The starting design is a nanobody directed at a two-component system response regulator.

Target sequence: MFEKKPVVGCVKKTVLVVDDEPDILTTVSEILEMNDYIVFTARNGNECLEKLEDLTPDLILLDVMMPGITTKEILDEMDQDEKLEKTKVIFLTAVGLTEAEKEHLLARKHVVDFIQKPFDVDDLIKRIKSAVG

Starting nanobody: QVQLQESGGGLVQPGGSLRLSCAASGSISSFSKVGWYRQVPGKERELVATILVSGRTIFADSARGRFTISRGNAKNTVYLQMNNLKPEDTAVYYCWSRDLDDLSAETWGQGTQVTVSS

A model of the two together, with the target as the first chain:
Amino acid sequence: MFEKKPVVGCVKKTVLVVDDEPDILTTVSEILEMNDYIVFTARNGNECLEKLEDLTPDLILLDVMMPGITTKEILDEMDQDEKLEKTKVIFLTAVGLTEAEKEHLLARKHVVDFIQKPFDVDDLIKRIKSAVG
Amino acid sequence: QVQLQESGGGLVQPGGSLRLSCAASGSISSFSKVGWYRQVPGKERELVATILVSGRTIFADSARGRFTISRGNAKNTVYLQMNNLKPEDTAVYYCWSRDLDDLSAETWGQGTQVTVSS
């Protein structure tokens, strides 16, 4: 039997996971839900932007190497949207970016971290808690 | 309400070193980013180095390899260690932070002068 934490007056943090790999979306969603996050998913940048029209997540876990709308374009749209001023971005990244590319992305207003794939579950949660609690 | 105070600037010979300190009025864990910009008169402020809440660091090309940024054991201090200083590093250095819970909220320190004699 699972014990339920008494959380009165605390609003769960919302995470949007953006990745074109279904296994990543499923795995990360399960891990985050087990850690009391509310999770939404998007399979690409277009779906991400569509969801951001109505959703104001606390955090976006954003895959860097998606087909379609680029990471830069997503961040540019977020920079112009006042509703998203509290939304943080953590990149999910595979090896393939130069140090200069990583630093350029990390310099963006919303970006607070990278998580390298494949990831360690404890590290994933630690970094998310550092960003949004 | 957050306040940032720089110290450690001064005059140094080319090739020398300085360590700048930035003391925040609160914990630096409340920032998404905290770090250093610099400004030469007549030019825009430019990034020197930043440390993110994650602990990851960002350096301008001119600083990479020569400068390091670190958080102090005290939870309210950030250091910029500047080595192999050059005359072109002469500028006012500002501590800067971006709030974690309001990414539009930035705070600037008063600045500290670094002068590298030619």

Numbering is sequential along each chain rather than by an antibody scheme. All structures, and all judgments of whether binding rises, falls or holds, are computed rather than measured.

The binder's CDR2 lies across target Leu106 and the Val112 to Phe114 stretch. From CDR1, Lys33 hydrogen-bonds to the target backbone, while CDR3 reaches target Glu85, Lys88, Lys109 and His110. Each mutant is built on the best design so far, called the baseline, and substitutions always refer to the binder.

## V53L+L103I

Val53 grazes target Val112 and Ser130; Leu103 rests against target Glu85, Lys109 and His110. The mutant is predicted to perform far worse than the baseline and is dropped. It finds no reliable binding position, so contacts cannot explain the loss.

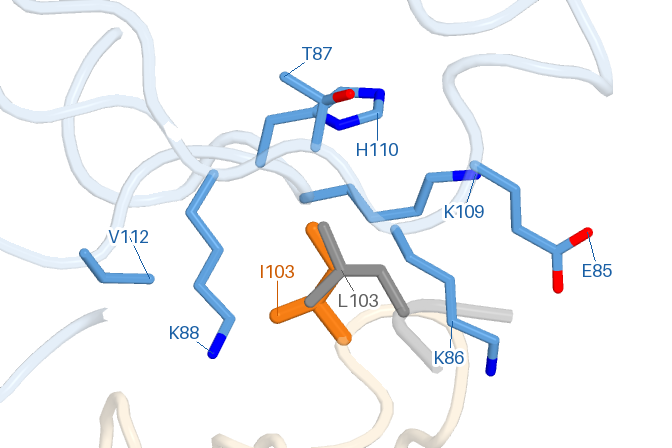
L103I beside target Glu85, Lys109 and His110, with the old side chain gray, the new one orange and target residues blue. Only one of the repeated predictions is pictured each time, with dashes for its possible hydrogen bonds; only those that persist from model to model count as bonds in the text.

## L52T+R56Y

Leu52 touches target Leu106 and Val112. Arg56 contacts target Leu106 and Phe114 and forms a salt bridge with Asp113, but sits near the like-charged Arg127. In the model, this mutant associates about as readily as the baseline, which stays. Tyr56 keeps only the Phe114 packing, while Thr52 adds a hydrogen bond to Asp113, possibly offsetting the lost bridge.

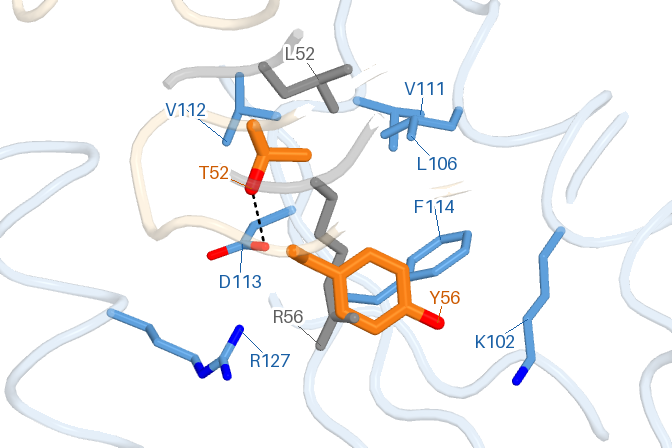
L52T+R56Y among target Leu106, Asp113, Phe114 and Arg127.

## K33Y+R56Q

Lys33 bonds to the backbone of target Leu106, Ala107, Arg108 and Val111, and Arg56 pairs with target Asp113. Predicted binding is worse than the baseline's, so neither substitution is kept. The binder shifts, with Tyr33 bonding to target Val111 and Val112, and Gln56 to Lys102, Asp113 and Phe114. A tyrosine hydroxyl may be a poor replacement for an ammonium group among backbone carbonyls.

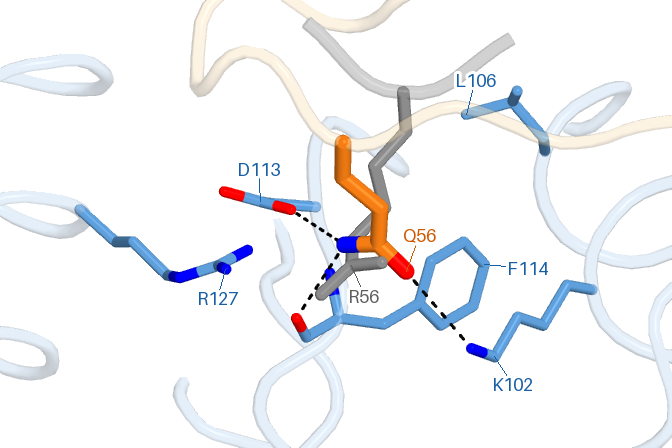
R56Q near target Lys102, Asp113 and Phe114.

## L100N+S104G

Leu100 meets target Lys88 through packing and a backbone hydrogen bond; Ser104 brushes target Glu85. The pair leaves predicted affinity about as it is, and the baseline stands. Asn100 hydrogen-bonds to Lys88 and the Gly104 backbone to Glu85, perhaps compensating as binder Asp101 loses its salt bridge to Lys88.

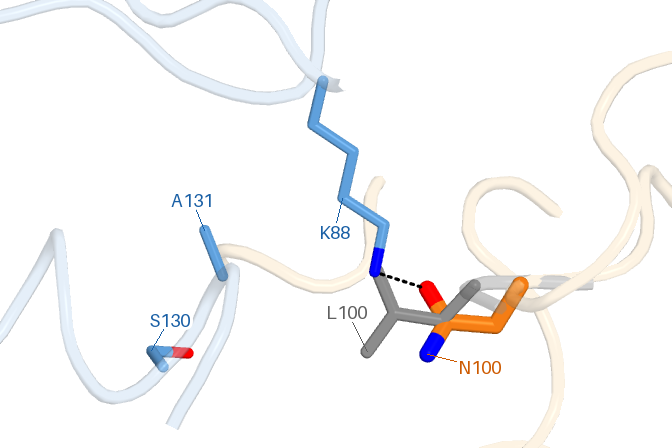
L100N with target Lys88, Ser130 and Ala131.

## D102I+L103I

Asp102 lies near the target's similarly negative Glu85, with which Leu103 shares a backbone hydrogen bond. Computed binding strength is far lower than for the baseline, which is retained. No dependable pose emerges. Suspicion falls on L103I, now present in two large losses, though never alone.

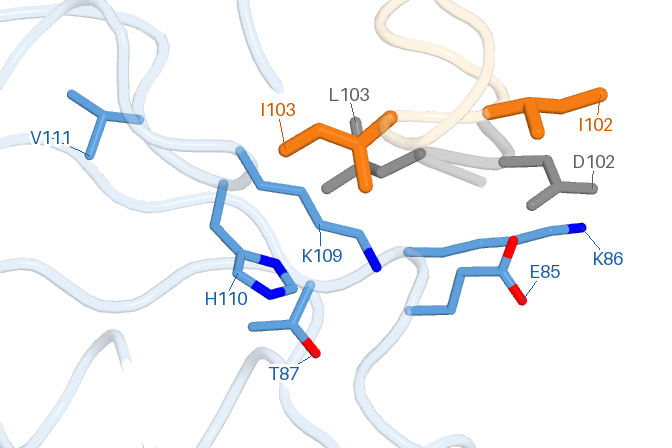
D102I+L103I beside target Glu85, Lys109 and His110.

## V34I+R56S

Val34 has no steady target contact, and Arg56 lies by target Asp113, Phe114 and Arg127. This mutant is predicted to perform better and becomes the baseline. Ser56 hydrogen-bonds to target Arg127, and binder Leu47 and Val53 gain packing on target Glu103 and Ser130, respectively. Trading repulsion for a hydrogen bond may help, since the Tyr56 and Gln56 mutants removed the charge without benefit. Ile34 still makes no steady contact but could contribute indirectly.

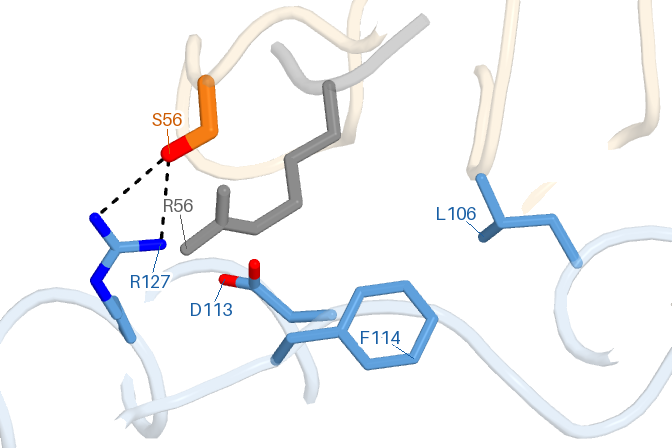
R56S near target Asp113, Phe114 and Arg127.

## T50I+L100V

Thr50 just reaches target Leu106, and Leu100 leans on target Lys88. The mutant is expected to associate far less readily than the baseline and is discarded. Without a trustworthy pose, crowding at position 50 and lost reach at 100 are only guesses.

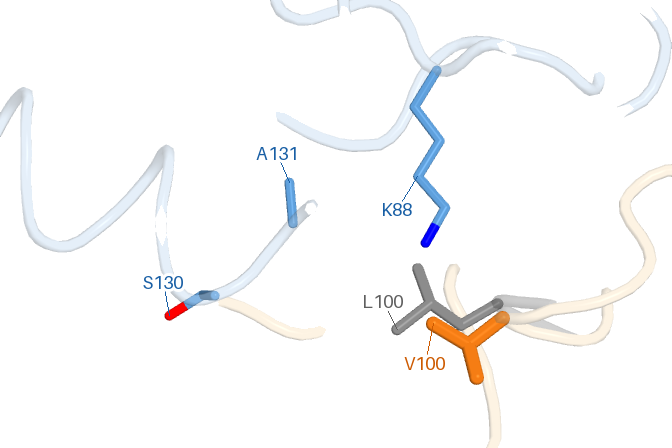
L100V with target Lys88, Ser130 and Ala131.

## R98W+L100Y

In CDR3, Arg98 lies against target Lys109 and Leu100 against target Lys88. Modelled binding is far worse than that of the baseline, which stays. The binder cannot be placed confidently; two large rings may fit badly where flexible chains met the lysines.

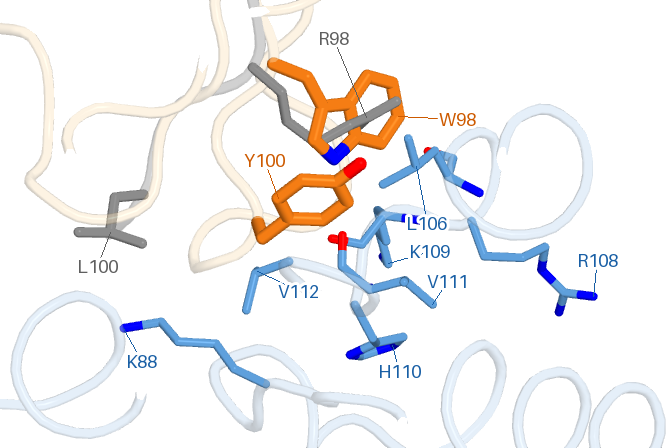
R98W+L100Y laid onto the earlier design's pose, near target Lys88 and Lys109.

## S32W+V53A+L100V

Ser32 skims target Val112, Val53 touches target Ser130, and Leu100 meets target Lys88. Together the substitutions greatly weaken predicted affinity and are dropped. There is no reliable pose to interpret. L100V again accompanies a large loss, but tryptophan's bulk or alanine's short reach could also be responsible.

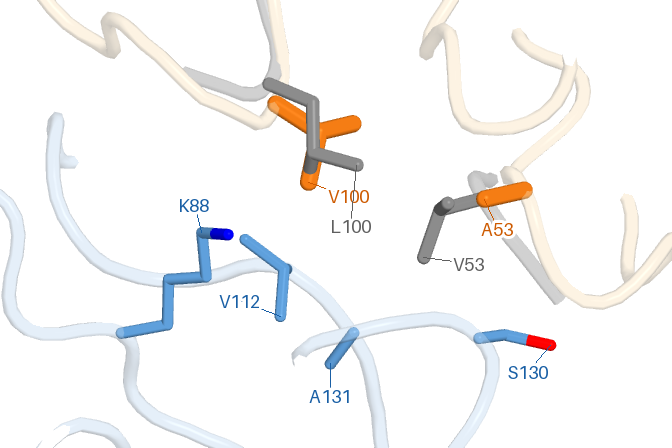
V53A+L100V near target Lys88, Val112 and Ser130.

## F59Y+L103N

Phe59 lightly contacts target Glu99 and Glu103, while binder Leu103 now packs against target Lys86, Lys109 and His110. Computed binding strength is far lower, so the baseline holds. Tyr59 remains peripheral. Asn103 hydrogen-bonds to target Glu85, Thr87 and His110 but packs only against Lys109, suggesting that polar bonds do not replace leucine's fit here.

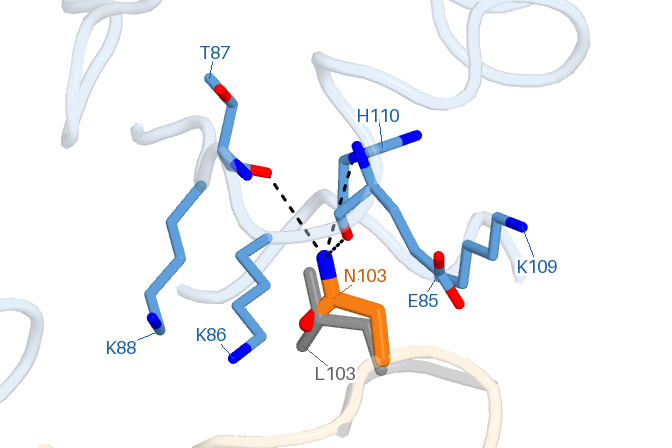
L103N among target Glu85, Thr87, Lys109 and His110.

## L52F+V53R

Leu52 sits on target Leu106 and Asp113, and Val53 on target Ser130. The mutant is predicted to outperform the baseline, and both substitutions carry forward. Phe52 extends its packing to target Val112 and Phe114, while Arg53 hydrogen-bonds to the side chain and backbone of Ser130. The ring probably covers this largely nonpolar patch more fully, although either substitution could supply the gain.

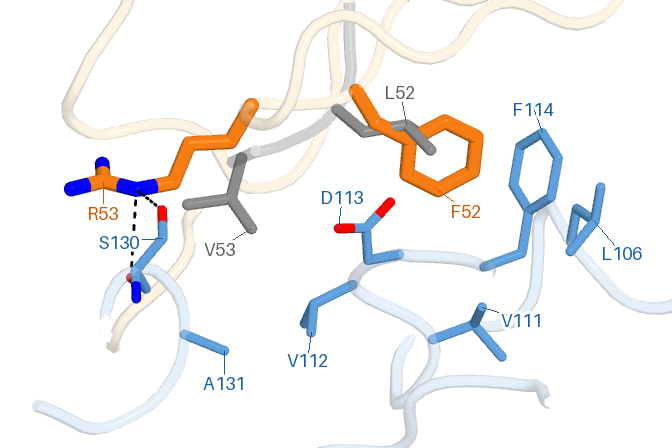
L52F+V53R with target Leu106, Val112, Phe114 and Ser130.

## I34V+F52L

Both substitutions restore starting residues. Ile34 has no steady target contact, whereas Phe52 spans target Leu106, Val112, Asp113 and Phe114. In the model, the mutant associates far less readily than the baseline and is rejected. Leu52 loses Val112 and Phe114, which argues for the ring; contacts do not explain any contribution from position 34.

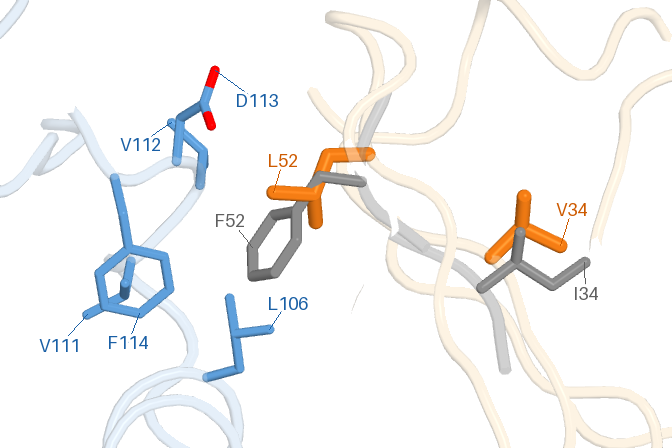
I34V+F52L with target Leu106, Val112, Asp113 and Phe114.

## K33L+S56W+D101Q

Lys33 bonds to the target backbone, Ser56 contacts target Phe114 and Arg127, and Asp101 pairs with target Lys88. Predicted binding is far worse than that of the baseline, which remains. No convincing pose forms. Leucine cannot make lysine's side-chain hydrogen bonds, tryptophan may crowd its site and glutamine lacks the charge, but these effects cannot be separated.

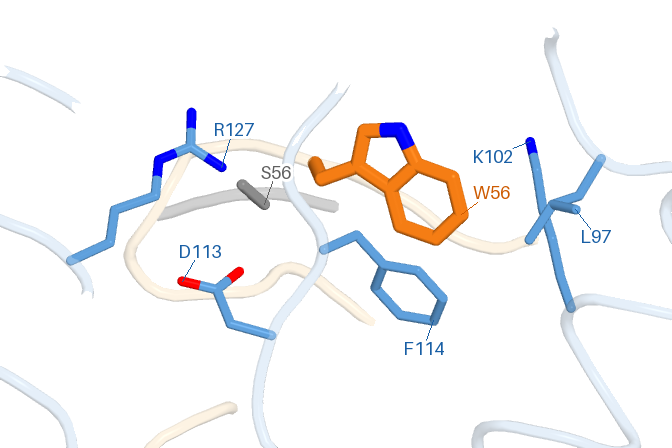
S56W near target Asp113, Phe114 and Arg127.

## F52L+S56N

Phe52 covers the patch around target Val112, while Ser56 touches target Phe114 and bonds to Arg127. The pair weakens predicted affinity and is not kept. Leu52 retains only target Leu106 and Val112, and Asn56 turns to Leu106 and Asp113, so neither packs against Phe114. The loss is milder than with I34V+F52L, hinting that Ile34 matters or that Asn56 partly compensates.

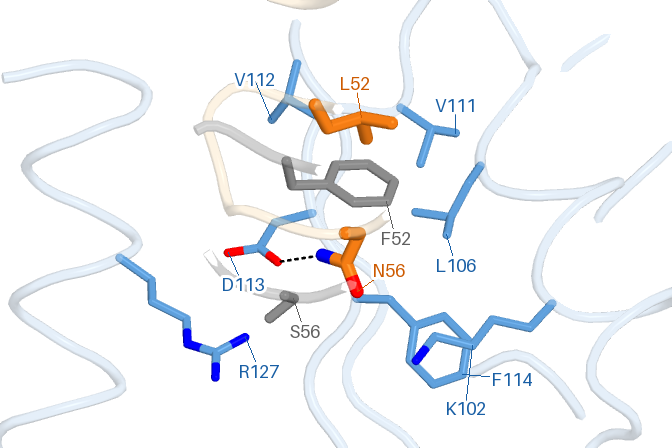
F52L+S56N among target Leu106, Asp113, Phe114 and Arg127.

## R53N+S54G+I58V

Arg53 bonds to target Ser130, Ser54 bonds to target Asp113 and Arg127, and Ile58 rests on target Leu106 and Phe114. Computed binding strength is higher, making this mutant the baseline. Asn53 pairs backbone to backbone with target Val112 and also bonds to Ser130 and Ala131. The Gly54 backbone bonds to target Asp113, and Val58 meets target Lys102, Glu103 and Phe114. Binder Lys33, Leu47 and Thr50 gain packing on target Leu106, so the smaller residues may jointly let CDR2 settle closer.

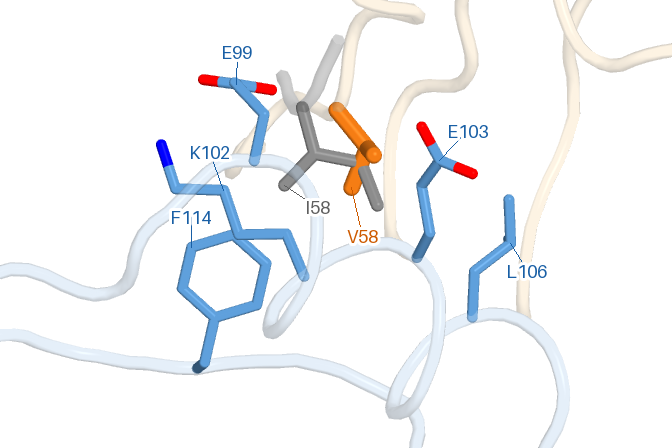
I58V beside target Lys102, Glu103, Leu106 and Phe114.

## F52V+N53Y+V58W

Phe52 now contacts target Leu105, Leu106 and Val111 through Phe114. Asn53 holds target Val112, Ser130 and Ala131, and Val58 touches target Lys102, Glu103 and Phe114. The mutant is predicted to perform far worse than the baseline and is dropped. No reliable pose is found; shrinking position 52 while enlarging its neighbors plausibly spoils the close fit.

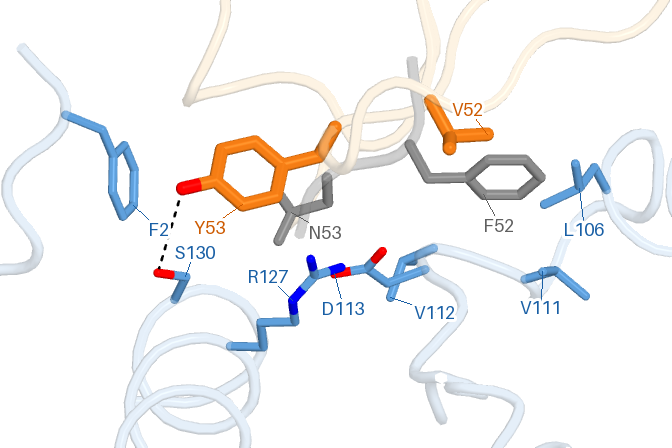
F52V+N53Y with target Leu106, Val112, Asp113 and Ser130.

## The resulting design

The best design is V34I+L52F+V53N+S54G+R56S+I58V relative to the start. It is predicted to bind far better than the starting nanobody, with a confidently modelled interface.

Final sequence: QVQLQESGGGLVQPGGSLRLSCAASGSISSFSKIGWYRQVPGKERELVATIFNGGSTVFADSARGRFTISRGNAKNTVYLQMNNLKPEDTAVYYCWSRDLDDLSAETWGQGTQVTVSS

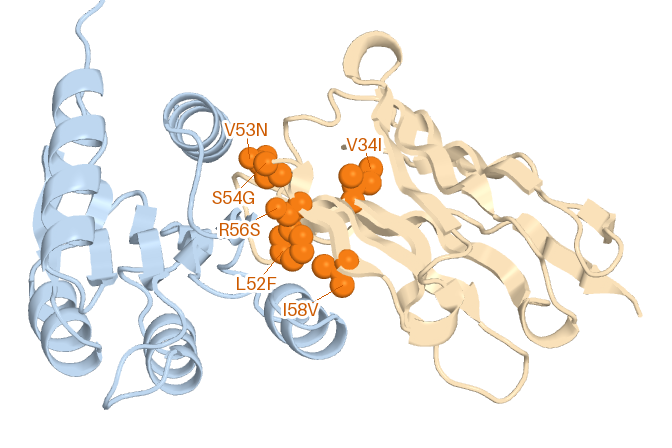
The whole final complex, with the target pale blue, the binder pale orange and side chains that differ from the start as orange spheres.

The predictions favor a CDR2 that fits closely over target Leu106 and Val112 to Phe114. That means phenylalanine at binder position 52, surrounded by compact residues: Asn53 and Gly54 for hydrogen bonds, Ser56 beside target Arg127, and Val58 against the helix. Ile34 is worth retaining despite its lack of steady contact. These substitutions arrived in groups, so their individual contributions remain inferences.

Elsewhere, the predictions favor keeping binder Lys33 against the target backbone, and Arg98, Leu100 and Leu103 against the target's lysines, although Asn100 is tolerated alongside Gly104. They disfavor the combinations that remove Phe52 or Lys33, replace Leu103, put valine or tyrosine at 100, or introduce tryptophan at 32, 56, 58 or 98.